Scientist: How does a small protein grip a surface crowded with charges and exposed loop backbone, where water competes for every hydrogen bond? That is the problem at this site on a Streptomyces carbonic anhydrase.

The target is: MKSLIDNARSFAATHVAAPHNAAAFQALGAGQSPEALFITCSDSRVVPTLITGARPGELFELRTAGNVVPPYPSRNSRNSRNSHDSRDDVSRESRPMSEAATIEYAVCVLGVRDIVVCGHSHCGAVGALLRGEDLSAVPAVRDWLDHSVPPDAPLRTLVPASADVAEAVQTHVLAQVERLRAYPCVTERIDDGSLNLHAWYYEVHTGAVTAHRPSFDDRPAFGPL

The starting minibinder is: MTIRDLLPEEYRDLFDAFVRWYRKKYGKPFRGAGDISDISEERVDRIRNNMDLLLYQFLRENR

Colleague: Every structure and outcome here is a computed prediction, with no binding measurements behind it. Residues numbered up to 63 are the binder's, and those above 100 are the target's.

Scientist: The first trial changes tyrosine 26 to tryptophan and arginine 60 to histidine. Tyr26 rests against Arg181, and Arg60 forms a salt bridge with Glu178. Does this strengthen or weaken the complex?

Colleague: It is predicted to weaken it. No reliable pose emerges, so either the larger ring or the loss of positive charge could be responsible.

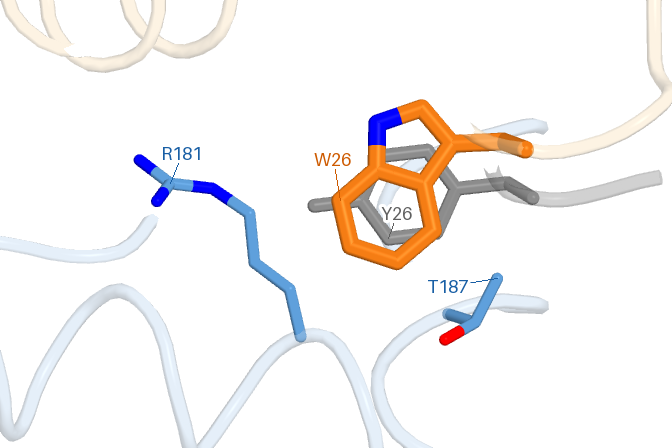
Tyrosine 26 to tryptophan, with the old side chain gray, the new one orange, and target Arg181 and Thr187 blue. Dashes in these pictures mark polar contacts in a single prediction; the text follows the consensus of the predictions, so the two can differ.

Scientist: Lys28 pairs with Asp191 and hydrogen-bonds to Thr187's backbone. True or false: changing lysine 28 to arginine loosens binding.

Colleague: True, predicted binding is weaker, and the pose is uncertain. Since the charge is kept, arginine's broader tip may fit poorly.

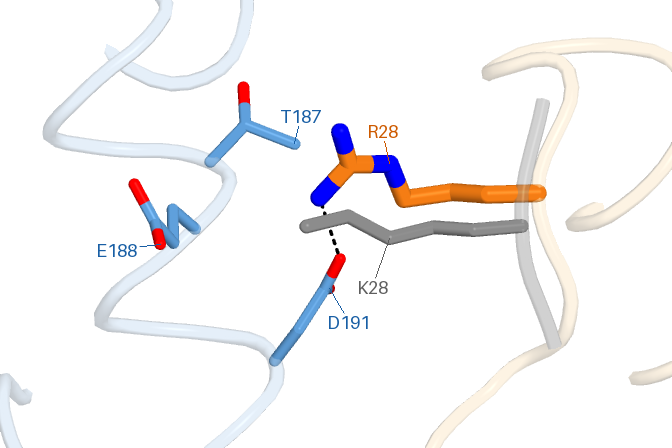
Lysine 28 to arginine, near target Thr187, Glu188 and Asp191.

Scientist: What is your verdict on leucine 55 to methionine? Leu55 only grazes Phe216.

Colleague: Favourable; predicted binding rises, making this the running best. Met55 merely brushes Ser215, but Tyr56 gains contact with Arg219, and Leu59 with Asp217 and Asp218, so the benefit may be indirect.

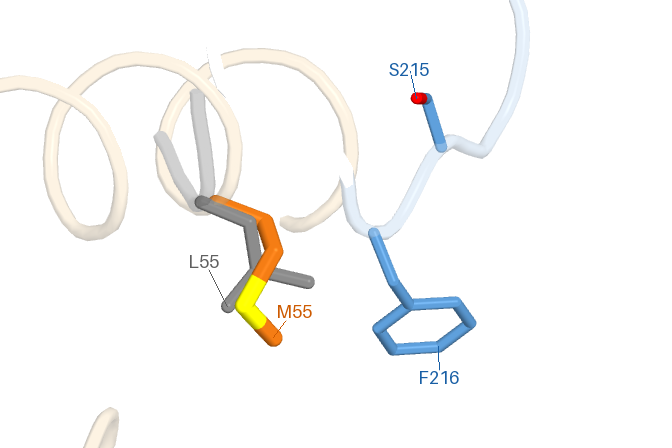
Leucine 55 to methionine, near target Ser215 and Phe216.

Scientist: Tyr22 touches Asp191, while Leu59 lies against Phe216, Asp217 and Asp218. Do tyrosine 22 to phenylalanine and leucine 59 to lysine strengthen or weaken the complex?

Colleague: They strengthen it greatly in the model, and both carry forward. Phe22 reaches Ile190 as well as Asp191, while Lys59 skims the loop around Phe216. A less polar ring may suit Ile190, and lysine the acidic loop, but this trial cannot separate them.

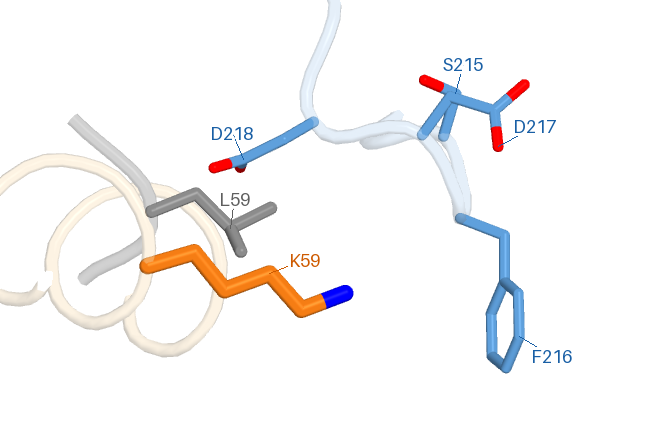
Leucine 59 to lysine, near target Phe216, Asp217 and Asp218.

Scientist: Ile47 contacts Asp192, and Asp52 contacts Pro214. True or false: isoleucine 47 to asparagine with aspartate 52 to serine binds less tightly than the running best.

Colleague: True, predicted binding is far weaker. Without a dependable pose, the contacts offer no explanation.

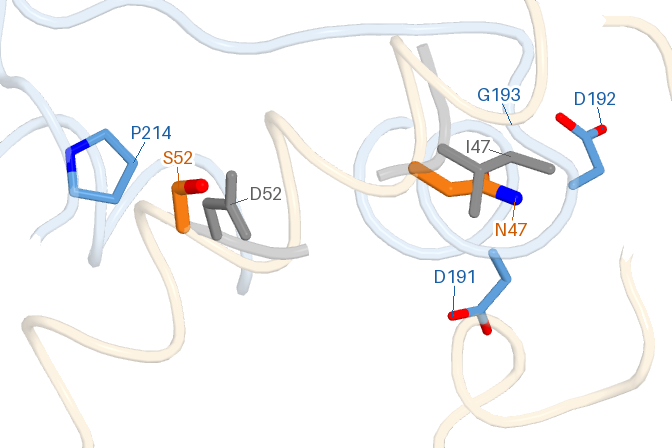
Isoleucine 47 to asparagine and aspartate 52 to serine, near target Asp192 and Pro214.

Scientist: Your verdict on tyrosine 26 to methionine with glutamine 57 to serine? Tyr26 now touches Arg181, Thr187 and Ile190; Gln57 touches Glu178 and hydrogen-bonds to Arg181.

Colleague: Unfavourable; modelled binding drops sharply. Met26 keeps only Arg181, and Ser57 only Glu178. Both the ring's coverage and the hydrogen bond may matter.

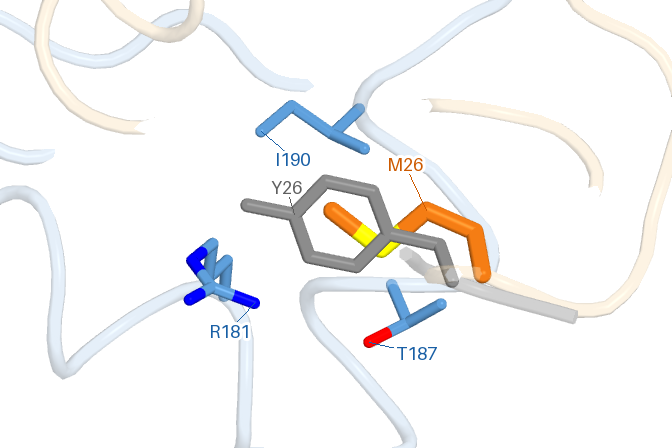
Tyrosine 26 to methionine, near target Arg181, Thr187 and Ile190.

Scientist: Tyr56 nestles among Leu174, His212, Pro214 and Pro220, and Arg60 pairs with Glu178. Do tyrosine 56 to lysine and arginine 60 to histidine strengthen or weaken binding?

Colleague: They weaken predicted binding greatly and leave the pose unresolved. Lysine probably replaces a ring poorly in this largely nonpolar patch, and mostly neutral histidine is a poor partner for glutamate.

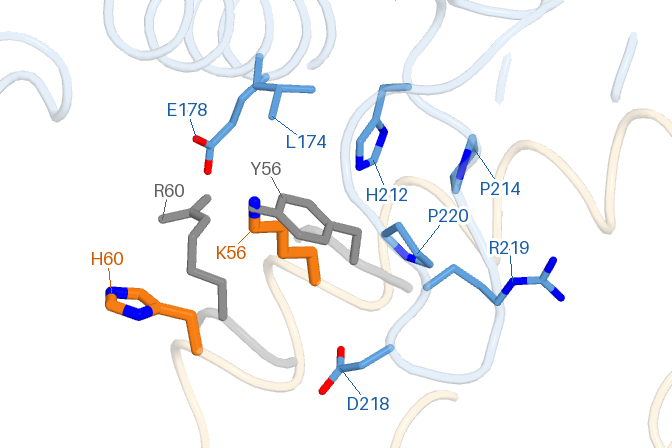
Tyrosine 56 to lysine and arginine 60 to histidine, near target Leu174, Glu178, His212 and Pro214.

Scientist: Glu42 pairs with Arg113, and Leu53 touches Pro214. True or false: glutamate 42 to aspartate with leucine 53 to lysine loosens binding.

Colleague: False; predicted binding is roughly equal, and neither edit is kept. Asp42 preserves the salt bridge. Lys53 still touches Pro214 and hydrogen-bonds to Leu197's backbone, but Lys28 loses its backbone bonds, so gains and losses may cancel.

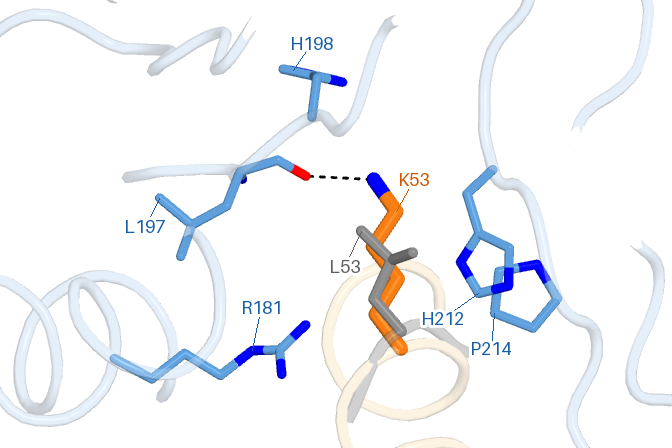
Leucine 53 to lysine, near target Leu197 and Pro214.

Scientist: Arg31 lies against Asp191 and Asp192. Arg46 pairs with Asp114 and hydrogen-bonds to the backbones of Arg113 and Gly193. How do you judge arginine 31 to aspartate with arginine 46 to lysine?

Colleague: Unfavourable; computed binding falls steeply, with no trustworthy pose. Asp31 may repel the target's aspartates, and lysine probably cannot reproduce arginine's spread of hydrogen bonds.

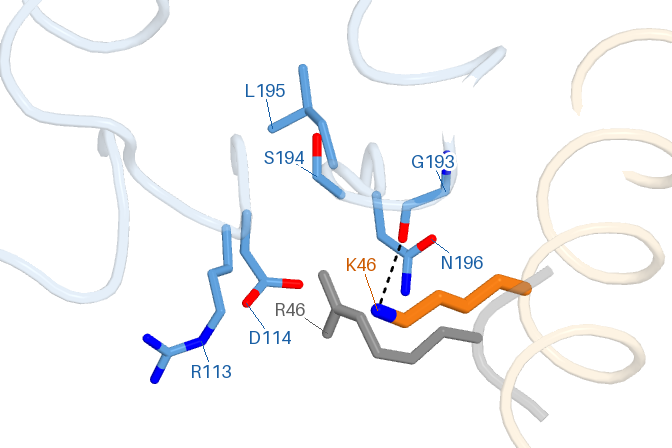
Arginine 46 to lysine, near target Arg113, Asp114 and Gly193.

Scientist: Phe22 sits against Ile190 and Asp191. Does reverting phenylalanine 22 to tyrosine strengthen or weaken the complex?

Colleague: It weakens the modelled complex greatly. Tyr22 hydrogen-bonds to Asp191 but leaves Ile190, and Lys28 loses its bonds to the Thr187 and Glu188 backbones. This isolates position 22, suggesting that nonpolar packing there outweighs an added hydrogen bond.

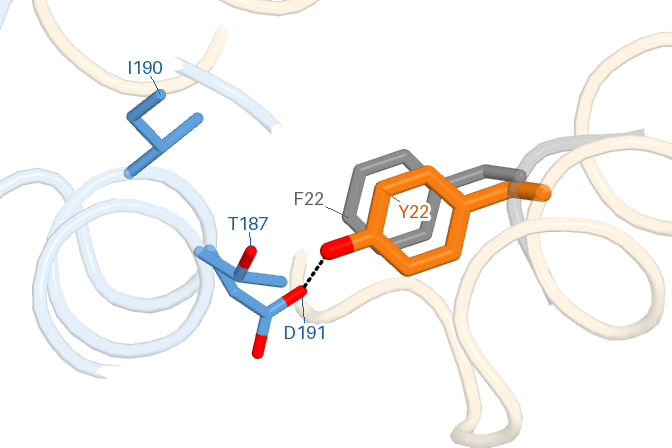
Phenylalanine 22 to tyrosine, near target Ile190 and Asp191.

Scientist: Arg46 holds its network around Asp114, while Arg63 just brushes Asp218. True or false: arginine 46 to glycine with arginine 63 to lysine loosens binding.

Colleague: True, by a large predicted margin. Gly46 scarcely reaches Gly193 and Asn196, and Lys63 makes no lasting contact. The lost network seems the likelier cause, and glycine can also destabilize a helix, though neither edit is isolated.

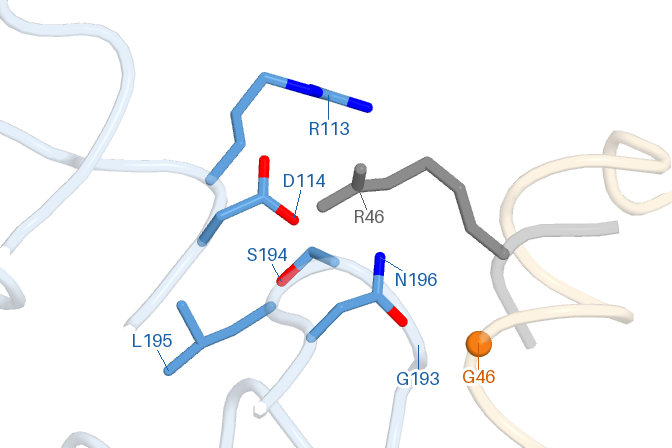
Arginine 46 to glycine, near target Asp114, Gly193 and Asn196.

Scientist: What verdict does tyrosine 26 to serine get? The ring spans Arg181, Thr187 and Ile190.

Colleague: Unfavourable; expected binding is far lower, and the binder has no convincing placement. Serine is probably too small to cover that surface.

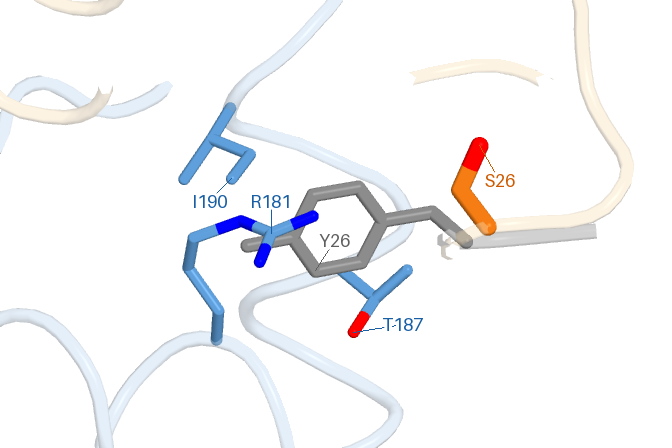
Tyrosine 26 to serine, near target Arg181, Thr187 and Ile190.

Scientist: Leu54 leans on Arg181. Does leucine 54 to phenylalanine strengthen or weaken the complex?

Colleague: It is predicted to weaken it greatly. Phe54 adds contact with Ile190, but Phe22 loses that contact and Lys28 loses its backbone bonds. The larger ring may crowd its neighbours out.

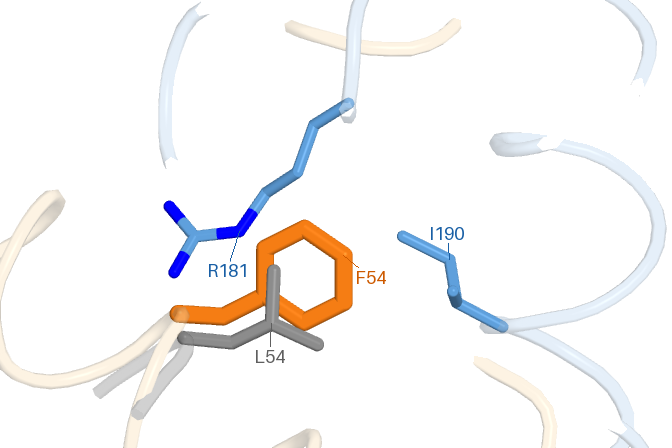
Leucine 54 to phenylalanine, near target Arg181 and Ile190.

Scientist: Ile47 meets Asp192, and Tyr56 fills the patch by Leu174 and Pro214. True or false: isoleucine 47 to phenylalanine with tyrosine 56 to tryptophan loosens binding.

Colleague: True, modelled binding is much weaker, with no settled pose. Either replacement may be too bulky.

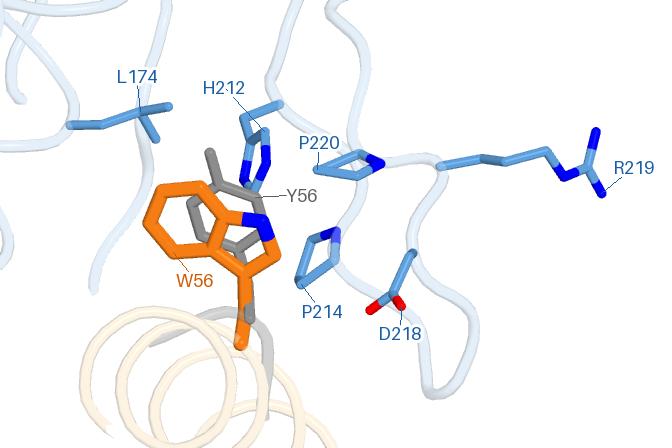
Tyrosine 56 to tryptophan, near target Leu174, His212, Pro214 and Pro220.

Scientist: Your verdict on arginine 31 to glycine with glutamine 57 to isoleucine? Arg31 contacts Asp191 and Asp192, and Gln57 hydrogen-bonds to Arg181.

Colleague: Unfavourable; predicted binding drops heavily. Gly31 retains only its backbone bond to Asp191. Ile57 touches Glu178 and Arg181, but its side chain cannot hydrogen-bond. Either loss could contribute.

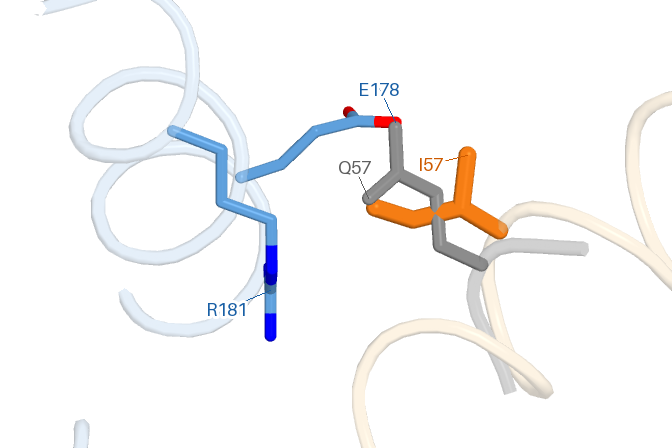
Glutamine 57 to isoleucine, near target Glu178 and Arg181.

Scientist: With Arg31 against those two aspartates and Leu54 against Arg181, do arginine 31 to glutamine and leucine 54 to alanine strengthen or weaken binding?

Colleague: They weaken computed binding greatly. Ala54 still touches Arg181, but Gln31 contacts only Asp191, and Arg43 loses its salt bridge to Asp192. Less positive charge or thinner packing may be responsible.

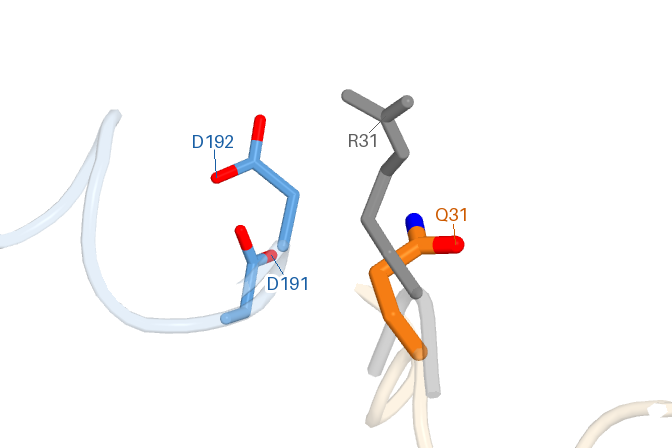
Arginine 31 to glutamine, near target Asp191 and Asp192.

Scientist: Tyr11 rests on Phe216, and Arg46 links Arg113, Asp114 and Gly193. True or false: tyrosine 11 to tryptophan with arginine 46 to glutamine loosens binding.

Colleague: True, it is predicted to bind far less tightly. Trp11 keeps Phe216, and Gln46 still bonds to Gly193, but the Asp114 salt bridge disappears and the binder shifts. Losing that charge may remove an anchor, though Trp11 could contribute too.

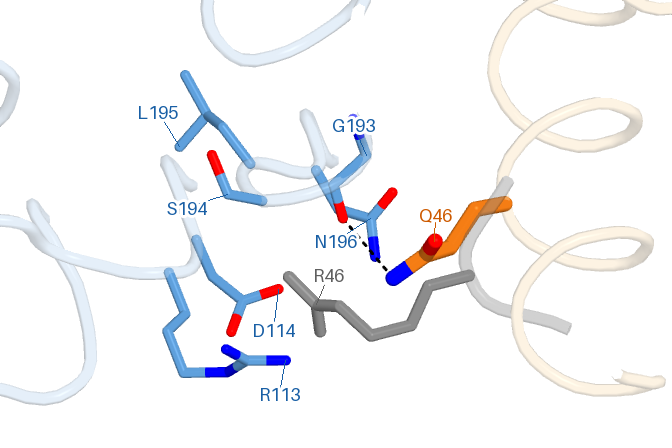
Arginine 46 to glutamine, near target Asp114, Gly193 and Asn196.

Scientist: Which design is best overall?

Colleague: The one combining leucine 55 to methionine, tyrosine 22 to phenylalanine and leucine 59 to lysine. It is predicted to bind far better than the start, with a confidently modelled interface.

Its sequence is: MTIRDLLPEEYRDLFDAFVRWFRKKYGKPFRGAGDISDISEERVDRIRNNMDLLMYQFKRENR

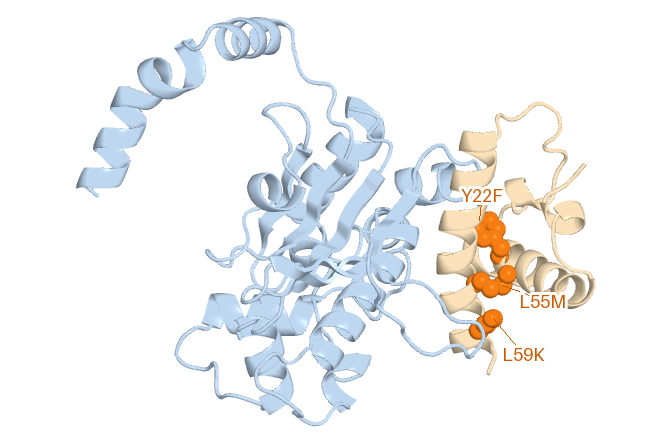
The final complex, with the target pale blue, the binder pale orange and the changed side chains as orange spheres.

Scientist: So what does this target want from a binder?

Colleague: Around Ile190 and Asp191, the predictions favour a ring without a hydroxyl at 22, tyrosine at 26, lysine at 28 and leucine's moderate bulk at 54. Single edits support each, and also methionine at 55 on the rim.

Paired edits point less certainly to Arg46 for Asp114 and the nearby backbone, Arg31 and Ile47 beside Asp192, Tyr56 in the proline-lined patch, Gln57 for Arg181, and Arg60 for Glu178. Positions 42 and 53 appear more tolerant.

The predictions discourage shrinking these central side chains, swapping in bulkier rings, or removing positive charges that face the target's acids. Even a new hydrogen bond or contact can accompany weaker modelled binding when neighbouring contacts are lost.